Interface edits to a minibinder against a heme oxygenase-like protein

The starting design is an 87-residue minibinder that lays its helices 1, 2 and 4 against a largely helical face of a heme oxygenase-like protein from Granulicella tundricola. All structures and binding outcomes described here are computed, and none is measured.

Target sequence: MRMGLGRSEYVFCLQRLHGVVAAWEKAATGHVGDAIRPEWLRSVVKQRLRRPMLERDLAHFNVMNVGAGGPVLPEFQSISSLLGAMYVMEGSTLGGQLIGRHVDRVLGLVDGEGSAYFHGHRELTGSMWREFCGVLEAEIPETDGDATVAAAKAMFQMFGAWMQGSKP

Starting design: MTKHFVGIIFLAFLIGAAKYRNKNKLSQGIMKAFIEYFLEMMKNQDFSEEELERYREKIQKFLEKIAEADDDDEDEIEEIFEEFLED

Predicted structure:
């Protein structure tokens, strides 16, 4: 592997990632807490929250104070746009496992301690991804397709800018 | 420093989208948005138009290999990922 990853560099990236994930999951849980939202949507969001994994990873490295704030998120005014943004966060779990294995090797992490976030939903990652894609197929009307894609694109742009240290 | 992780995290998104892209138009649209954003990001880092086109072709080839790979063969998927990073 040619990434040249050091421990301090990894911890800094975990701190940046925590900013994104905490902001996203606060917005997502706030969005589905509205009484007019369907129960299946609340279940989909709740089952895919991964912020505790990042906090456990940071604790492994003795990081008690996770730096300042997080990005300003795009607004998600519909269920379809929320699902588009969630596609970004959930879709990364499959490829994230490759990152987790690399980090475990390079940093000598045992049993994934310190890299729990990158191990996704562990053995359930593939099935949970397929289930989520089934939700997209079932619940997003054809007329909402462009809005869903736009929300995913906005989420990518925000994520990229934040992780690079750029202000959103 | 975080630039390496942004690129790697973006490729993680592409793997998920590639595994599902042939199953519906929505996933195909999101995949297209991923690629467009990634190429735009590279353009802002002073890649020439010629370099961007080579990368577009490289990404397409990567996505084809990932889509054909056995989901349960993690070594095959990791090998495809490593090949993409070598260039």
């Amino acid at each position: 592997m040619r990434m040249g990853l050091g421990r301090s560099e990894y911890v800094f990236c975990l701190q940046r990632l925590h900013g994104v994930v905490a902001a996203w999951e606060k917005a997502a849980t706030g969005h589905v807490g509205d009484a007019i939202r369907p129960e299946w949507l609340r279940s989909v969001v709740k089952q895919r929250l991964r912020r505790p994994m990042l906090e456990r990873d940071l604790a492994h490295f003795n990081v008690m104070n996770v730096g300042a704030g997080g990005p300003v998120l795009p607004e998600f005014q519909s269920i379809s746009s929320l699902l588009g943004a969630m596609y970004v966060m959930e879709g990364s779990t499959l490829g994230g496992q490759l990152i987790g294995r690399h980090v475990d090797r390079v940093l000598g992490l045992v049993d994934g301690e310190g890299s729990a976030y990158f191990h996704g939903h562990r053995e359930l990652t593939g099935s949970m991804w397929r289930e989520f894609c089934g939700v997209l197929e079932a619940e997003i009307p054809e007329t909402d397709g462009d809005a869903t894609v736009a929300a995913a694109k906005a989420m990518f742009q925000m994520f990229g800018a934040w992780m690079q240290g750029s202000k959103p | 420093m975080t630039k390496h992780f942004v690129g790697i995290i973006f490729l993680a998104f592409l793997i998920g989208a590639a595994k599902y892209r042939n199953k519906n138009k929505l996933s195909q649209g999101i995949m297209k948005a991923f690629i467009e954003y990634f190429l735009e990001m590279m353009k802002n880092q002073d890649f020439s138009e010629e370099e961007l086109e080579r990368y577009r072709e490289k990404i397409q080839k990567f996505l084809e290999k990932i889509a054909e790979a056995d989901d349960d063969d993690e070594d095959e998927i990791e090998e495809i990922f490593e090949e993409f990073l070598e260039d």

Binder helix 1 crosses target Ser92, Gly95 and Phe159, helix 2 runs along target Val149 to Gln164, and helix 4 meets target Leu98 and Arg101. Edits always name binder residues, and each design is compared with the working design, the best so far.

The first edit, Glu74→Leu, replaces a helix 4 residue that has no persistent target contact. Predicted affinity increases, and this becomes the working design. Leu74 rests against target Gln97, Leu98 and Arg101, probably burying nonpolar surface that glutamate left uncovered.

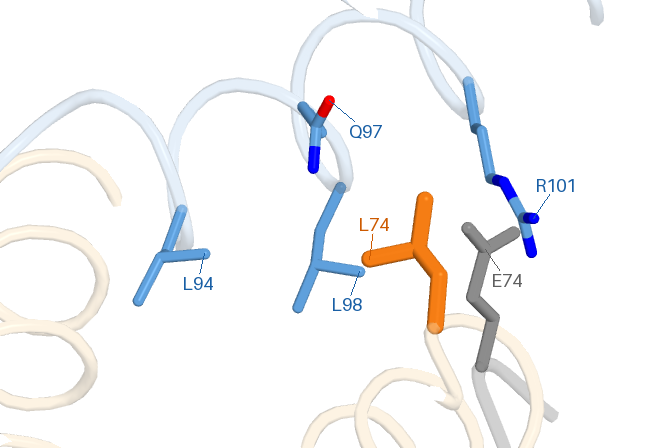
Glu74→Leu, with the old side chain gray, the new one orange, and target Leu94, Gln97, Leu98 and Arg101 blue. These views use one predicted model apiece and draw its polar contacts as dashes; some don't hold up in repeat predictions, and the text doesn't count them.

In His4→Tyr + Gly16→Leu + Tyr20→Val, His4 only grazes target Arg2, the Gly16 backbone hydrogen-bonds to target Trp129, and loop residue Tyr20 touches target Tyr87, Cys133, Leu136 and Glu137. The design is predicted to bind worse and is dropped. Tyr4 and Leu16 add contacts, but the hydrogen bond disappears and Val20 reaches only target Trp129. Either loss could be responsible.

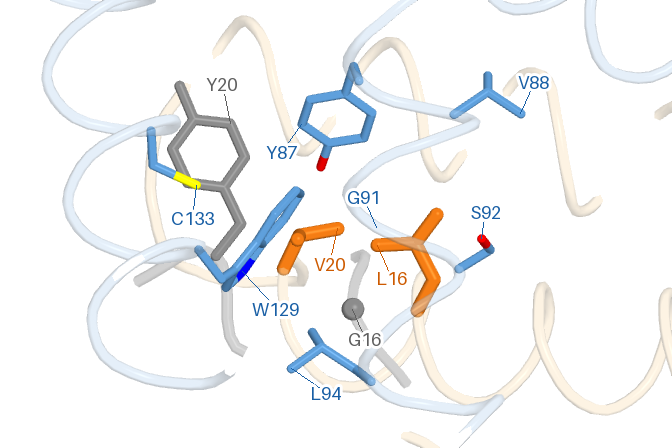
Tyr20→Val and Gly16→Leu near target Tyr87, Gly91, Trp129 and Cys133.

Ile8→Thr + Ile30→Val + Phe34→Tyr + Tyr37→Glu alters a helix 1 contact with target Met3 and Ile99, and helix 2 contacts that include target Tyr87, Ala152 and Phe156. The set is predicted to be neutral and is not kept. Most contacts survive, and a hydrogen bond from Glu37 to target Gln157 may offset Val30 losing target Ala152.

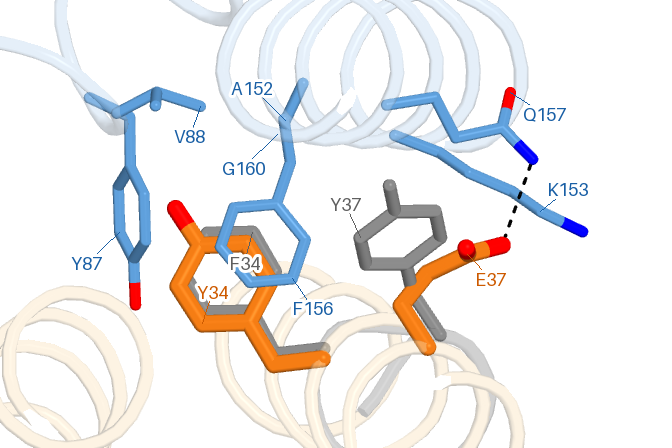
Tyr37→Glu and Phe34→Tyr near target Tyr87, Val88, Phe156 and Gln157.

Met1→Leu + Ala12→Leu + Leu85→Asn changes residues that touch target Cys13 and Met163, sit over target Gly95, and skim target Met1, respectively. Predicted affinity is about unchanged, so the working design stands. Leu1 shifts to target Glu9, while Leu12 adds target Ile99, suggesting that position 12 has room for a larger nonpolar group.

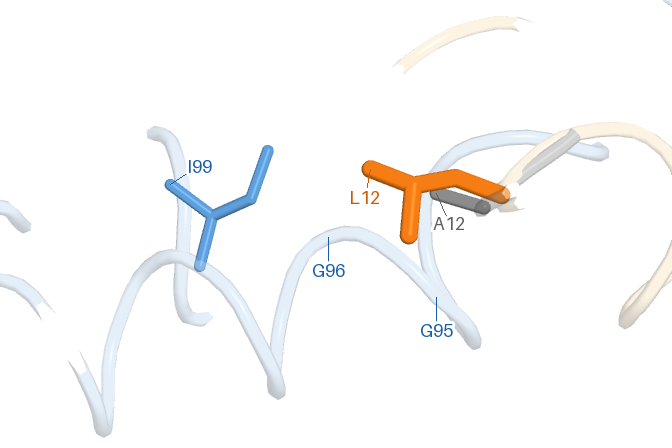
Ala12→Leu beside target Gly95, Gly96 and Ile99.

In Phe13→Ile + Gly16→Ala + Asp71→Leu + Asp72→Thr, Phe13 lies among target Val88, Ser92, Phe156 and Phe159, Gly16 bonds to target Trp129, and both loop aspartates pair with target Arg130. The combination is predicted to destabilize the complex and is discarded. Ile13 retains only target Ser92 and Phe156, and the hydrogen bond and salt bridges vanish. Any of these losses may contribute.

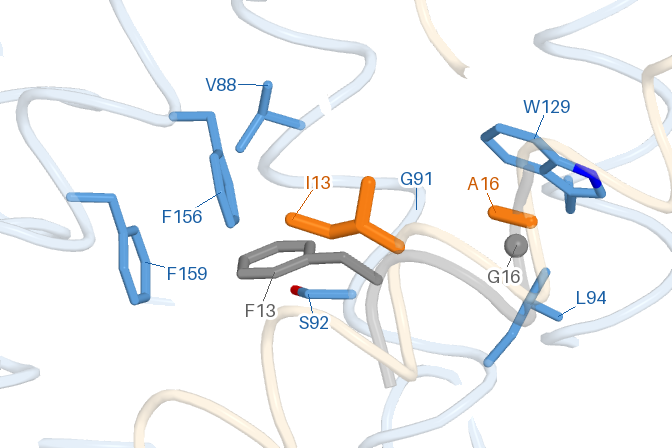
Phe13→Ile and Gly16→Ala near target Gly91, Ser92, Trp129, Phe156 and Phe159.

Ala12→Ser + Leu26→Ile involves the helix 1 residue over target Gly95 and a helix 2 residue touching target Thr148. The pair is predicted to be beneficial and is carried forward. Ser12 keeps the same neighbor, whereas Ile26 also reaches target Ile140 and Gly145. A better fit of the branched side chain is plausible, although neither edit is tested alone.

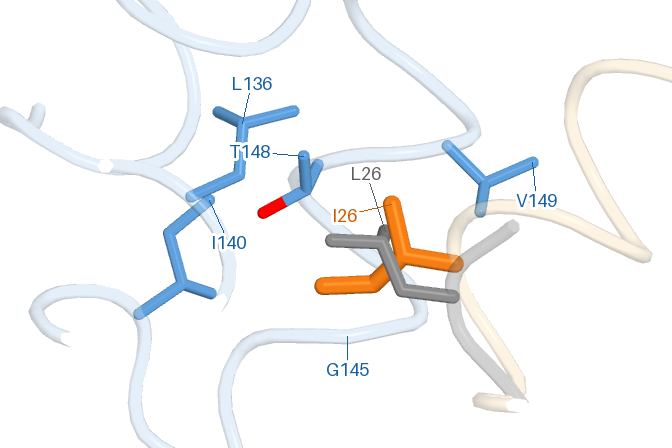
Leu26→Ile near target Ile140, Gly145, Thr148 and Val149.

In Thr2→Lys + Tyr20→Glu + Ile30→Val, Thr2 brushes target Glu9, Tyr20 spans target Tyr87 to Glu137, and Ile30 meets target Tyr87, Val149 and Ala152. The design is predicted to bind about equally well and is set aside. Val30 keeps its partners, and a salt bridge from Lys2 to target Glu9 may compensate for Glu20 touching only target Trp129 and Cys133.

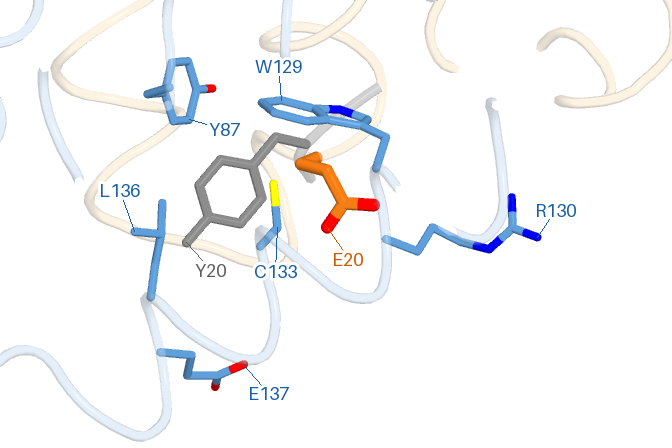
Tyr20→Glu near target Tyr87, Trp129, Cys133 and Glu137.

Phe5→Ser + Ile26→Thr + Leu74→Asn + Glu78→Ala replaces Phe5 against target Leu5, Cys13 and Ile99, Ile26 near target Ile140, and two helix 4 residues on target Leu98, with Glu78 also bridging target Arg101 and Arg105. Predicted affinity decreases sharply, and the edits are dropped. Ser5 hydrogen-bonds to target Glu9, but Thr26 loses target Ile140, and Asn74 and Ala78 hardly reach the target. Stripping nonpolar contact and salt bridges together is the likely cause.

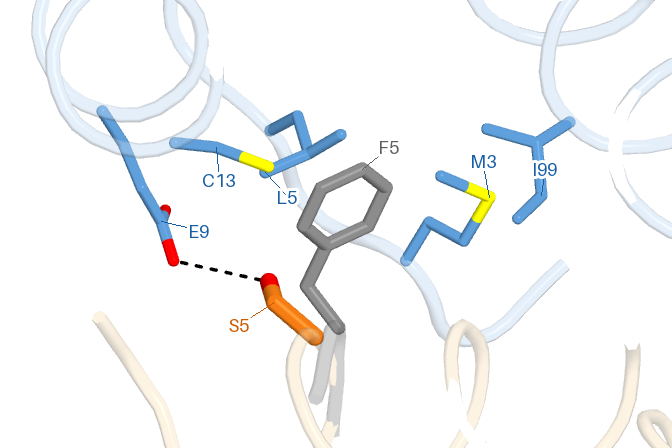
Phe5→Ser near target Leu5, Glu9, Cys13 and Ile99.

In Phe13→Met + Ala33→Phe + Phe34→Glu + Glu82→Gln, both phenylalanines contact target Val88 and Phe156 among others, Ala33 touches target Lys153, and Glu82 pairs with target Arg105. The result is expected to be a stronger binder and becomes the working design. Met13 holds target Ser92, Phe156 and Phe159, Glu34 keeps only target Phe156, and Gln82 disengages. Phe33 extends to target Phe156 and Gln157, and binder Tyr37 gains a hydrogen bond to target Gln164; these gains may outweigh the losses.

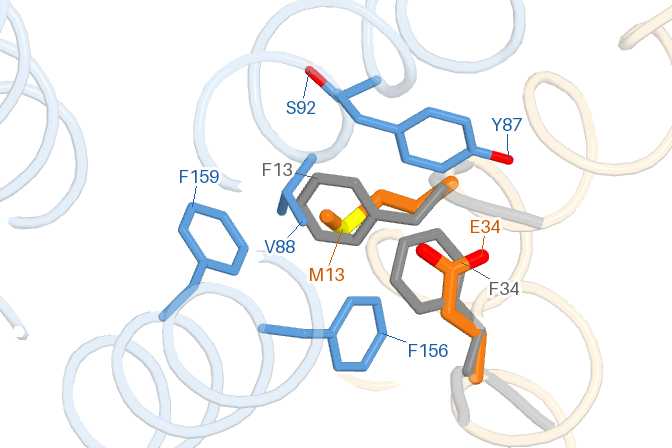
Phe13→Met and Phe34→Glu near target Tyr87, Val88, Ser92, Phe156 and Phe159.

His4→Ser + Phe10→Met + Glu78→Asp changes a marginal loop contact, a helix 1 residue on target Phe156, Phe159 and Gly160, and the partner of target Arg101 and Arg105. These edits are predicted to stabilize the complex and are adopted. Ser4 stays peripheral, Met10 keeps the same neighbors, and Asp78 lies against target Arg101, retaining only that salt bridge. Binder Phe5 and Ile9 gain nonpolar contacts, so helix 1 may be better seated.

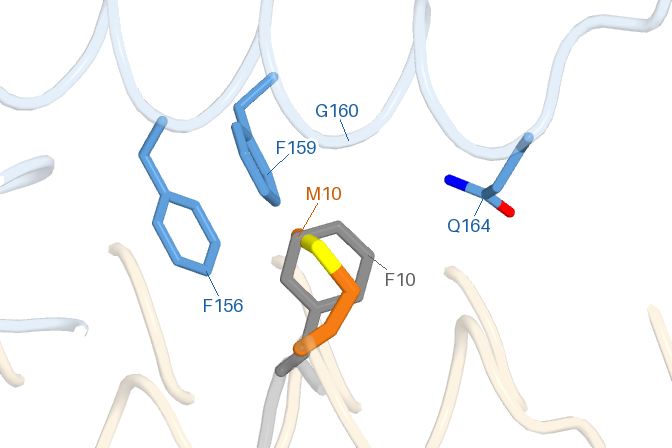
Phe10→Met beside target Phe156, Phe159 and Gly160.

In Ile15→Leu + Phe81→Leu, Ile15 covers target Gly95, and Phe81 of helix 4 rests on target Leu98 and Ile99. The design is predicted to bind far worse and is discarded. Leu15 scarcely reaches the glycine and Leu81 loses target Ile99, suggesting that shape matters here as well as hydrophobicity.

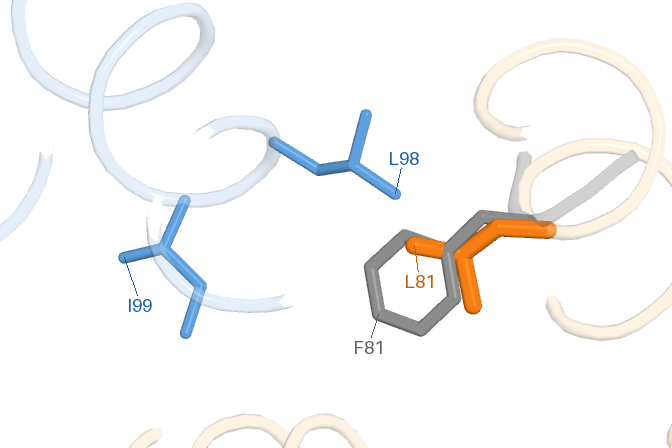
Phe81→Leu beside target Leu98 and Ile99.

Tyr37→Phe + Leu74→Phe replaces a tyrosine hydrogen-bonded to target Gln164 and the target Ala161 backbone, and a leucine whose own backbone now bonds to target Arg101. The pair is predicted to be deleterious and is not kept. Both rings maintain packing, but these hydrogen bonds disappear. The missing hydroxyl may matter, although glutamate was tolerated at position 37 before the Gln164 bond formed.

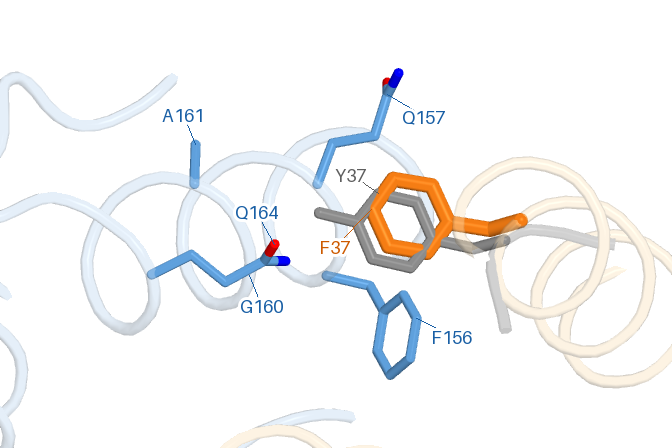
Tyr37→Phe near target Phe156, Gln157, Ala161 and Gln164.

Ile15→Thr changes only the residue covering target Gly95. Predicted affinity decreases, and isoleucine is retained. Thr15 hydrogen-bonds to that glycine's backbone, but binder Tyr20 and Asn22 lose their bonds to target Glu137. Given the leucine variant too, isoleucine's particular shape may help position helix 1 and the following loop.

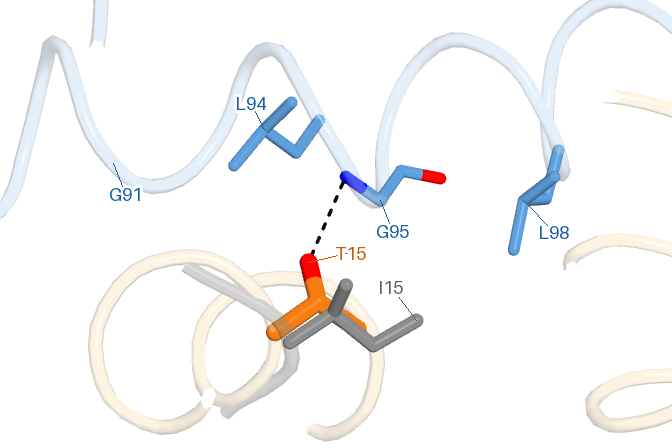
Ile15→Thr near target Gly91, Leu94, Gly95 and Leu98.

Lys3→Ile + Lys19→Thr replaces lysines touching target Met3 and Leu94, respectively. The change is predicted to be neutral and is not adopted. Ile3 forms a backbone hydrogen bond with target Arg2, and Thr19 bonds to target Trp129, but weakened helix 4 contacts with target Arg101 may cancel these gains.

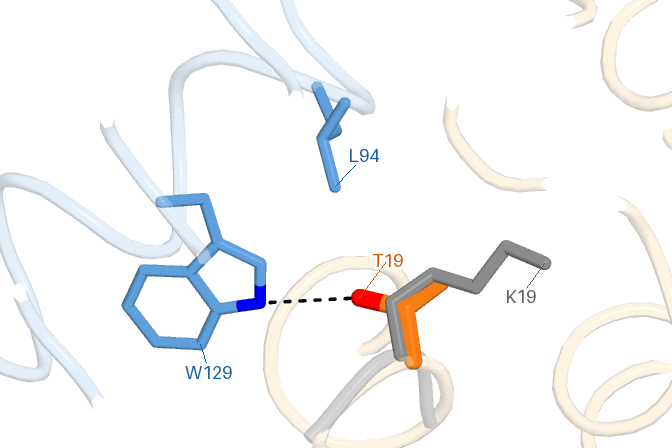
Lys19→Thr beside target Leu94 and Trp129.

In Ser12→Asn + Asp71→Gln, Ser12 sits against target Gly95 and Ile99, and Asp71 pairs with target Arg130. The design is expected to be a much weaker binder and is dropped. Asn12 keeps its neighbors, while Gln71 trades the salt bridge for target Leu94 and a hydrogen bond to the target Gly126 backbone. The lost charge pair or a partly buried amide could be responsible; bulk alone seems unlikely, since Leu12 was tolerated.

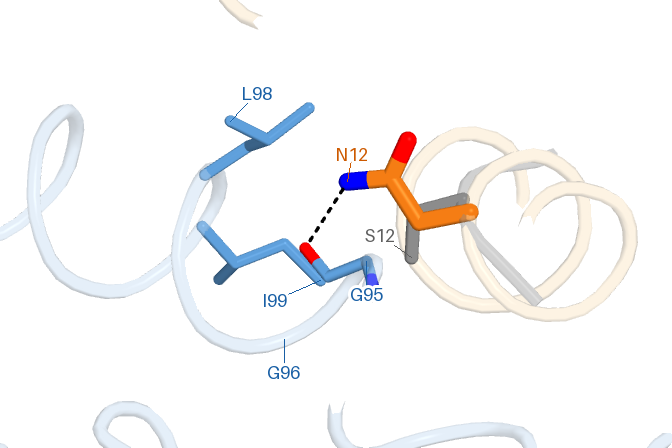
Ser12→Asn near target Gly95, Gly96, Leu98 and Ile99.

The best design overall carries His4→Ser + Phe10→Met + Ala12→Ser + Phe13→Met + Leu26→Ile + Ala33→Phe + Phe34→Glu + Glu74→Leu + Glu78→Asp + Glu82→Gln. It is predicted to bind far better than the start, and its interface is modelled with confidence.

Final design: MTKSFVGIIMLSMLIGAAKYRNKNKISQGIMKFEIEYFLEMMKNQDFSEEELERYREKIQKFLEKIAEADDDDLDEIDEIFQEFLED

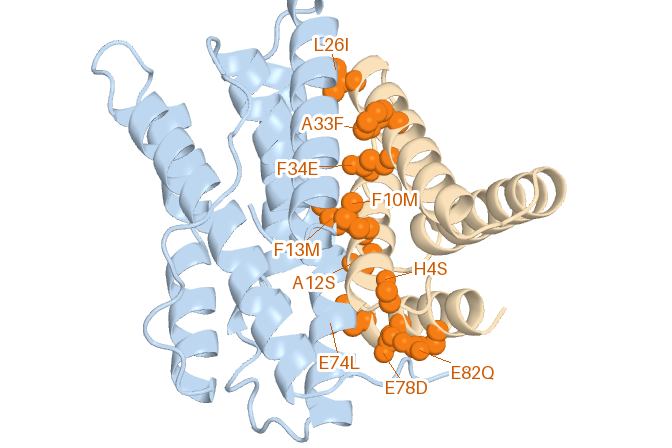
The final complex, with the target pale blue, the binder pale orange and side chains that differ from the start as orange spheres.

The predictions favor nonpolar coverage of the target's main patches. Binder Met10, Met13 and Phe33 surround target Phe156; Leu74 and Phe81 cover target Leu98; Phe5 reaches target Leu5 and Cys13; and Ile26 meets target Ile140. Target Gly95 suits isoleucine at binder position 15 and serine at 12. The favored polar contacts link binder Gly16 to target Trp129, Tyr37 to target Gln164, and acidic residues at 71 and 78 to target Arg130 and Arg101.

The predictions argue against adding a side chain at binder position 16, removing the charge at 71, or shrinking the nonpolar residues at 5, 15, 26, 74 and 81, and a new hydrogen bond alone does not ensure a gain. Only Glu74→Leu and Ile15→Thr are tested singly, so the other preferences are inferred from combined edits.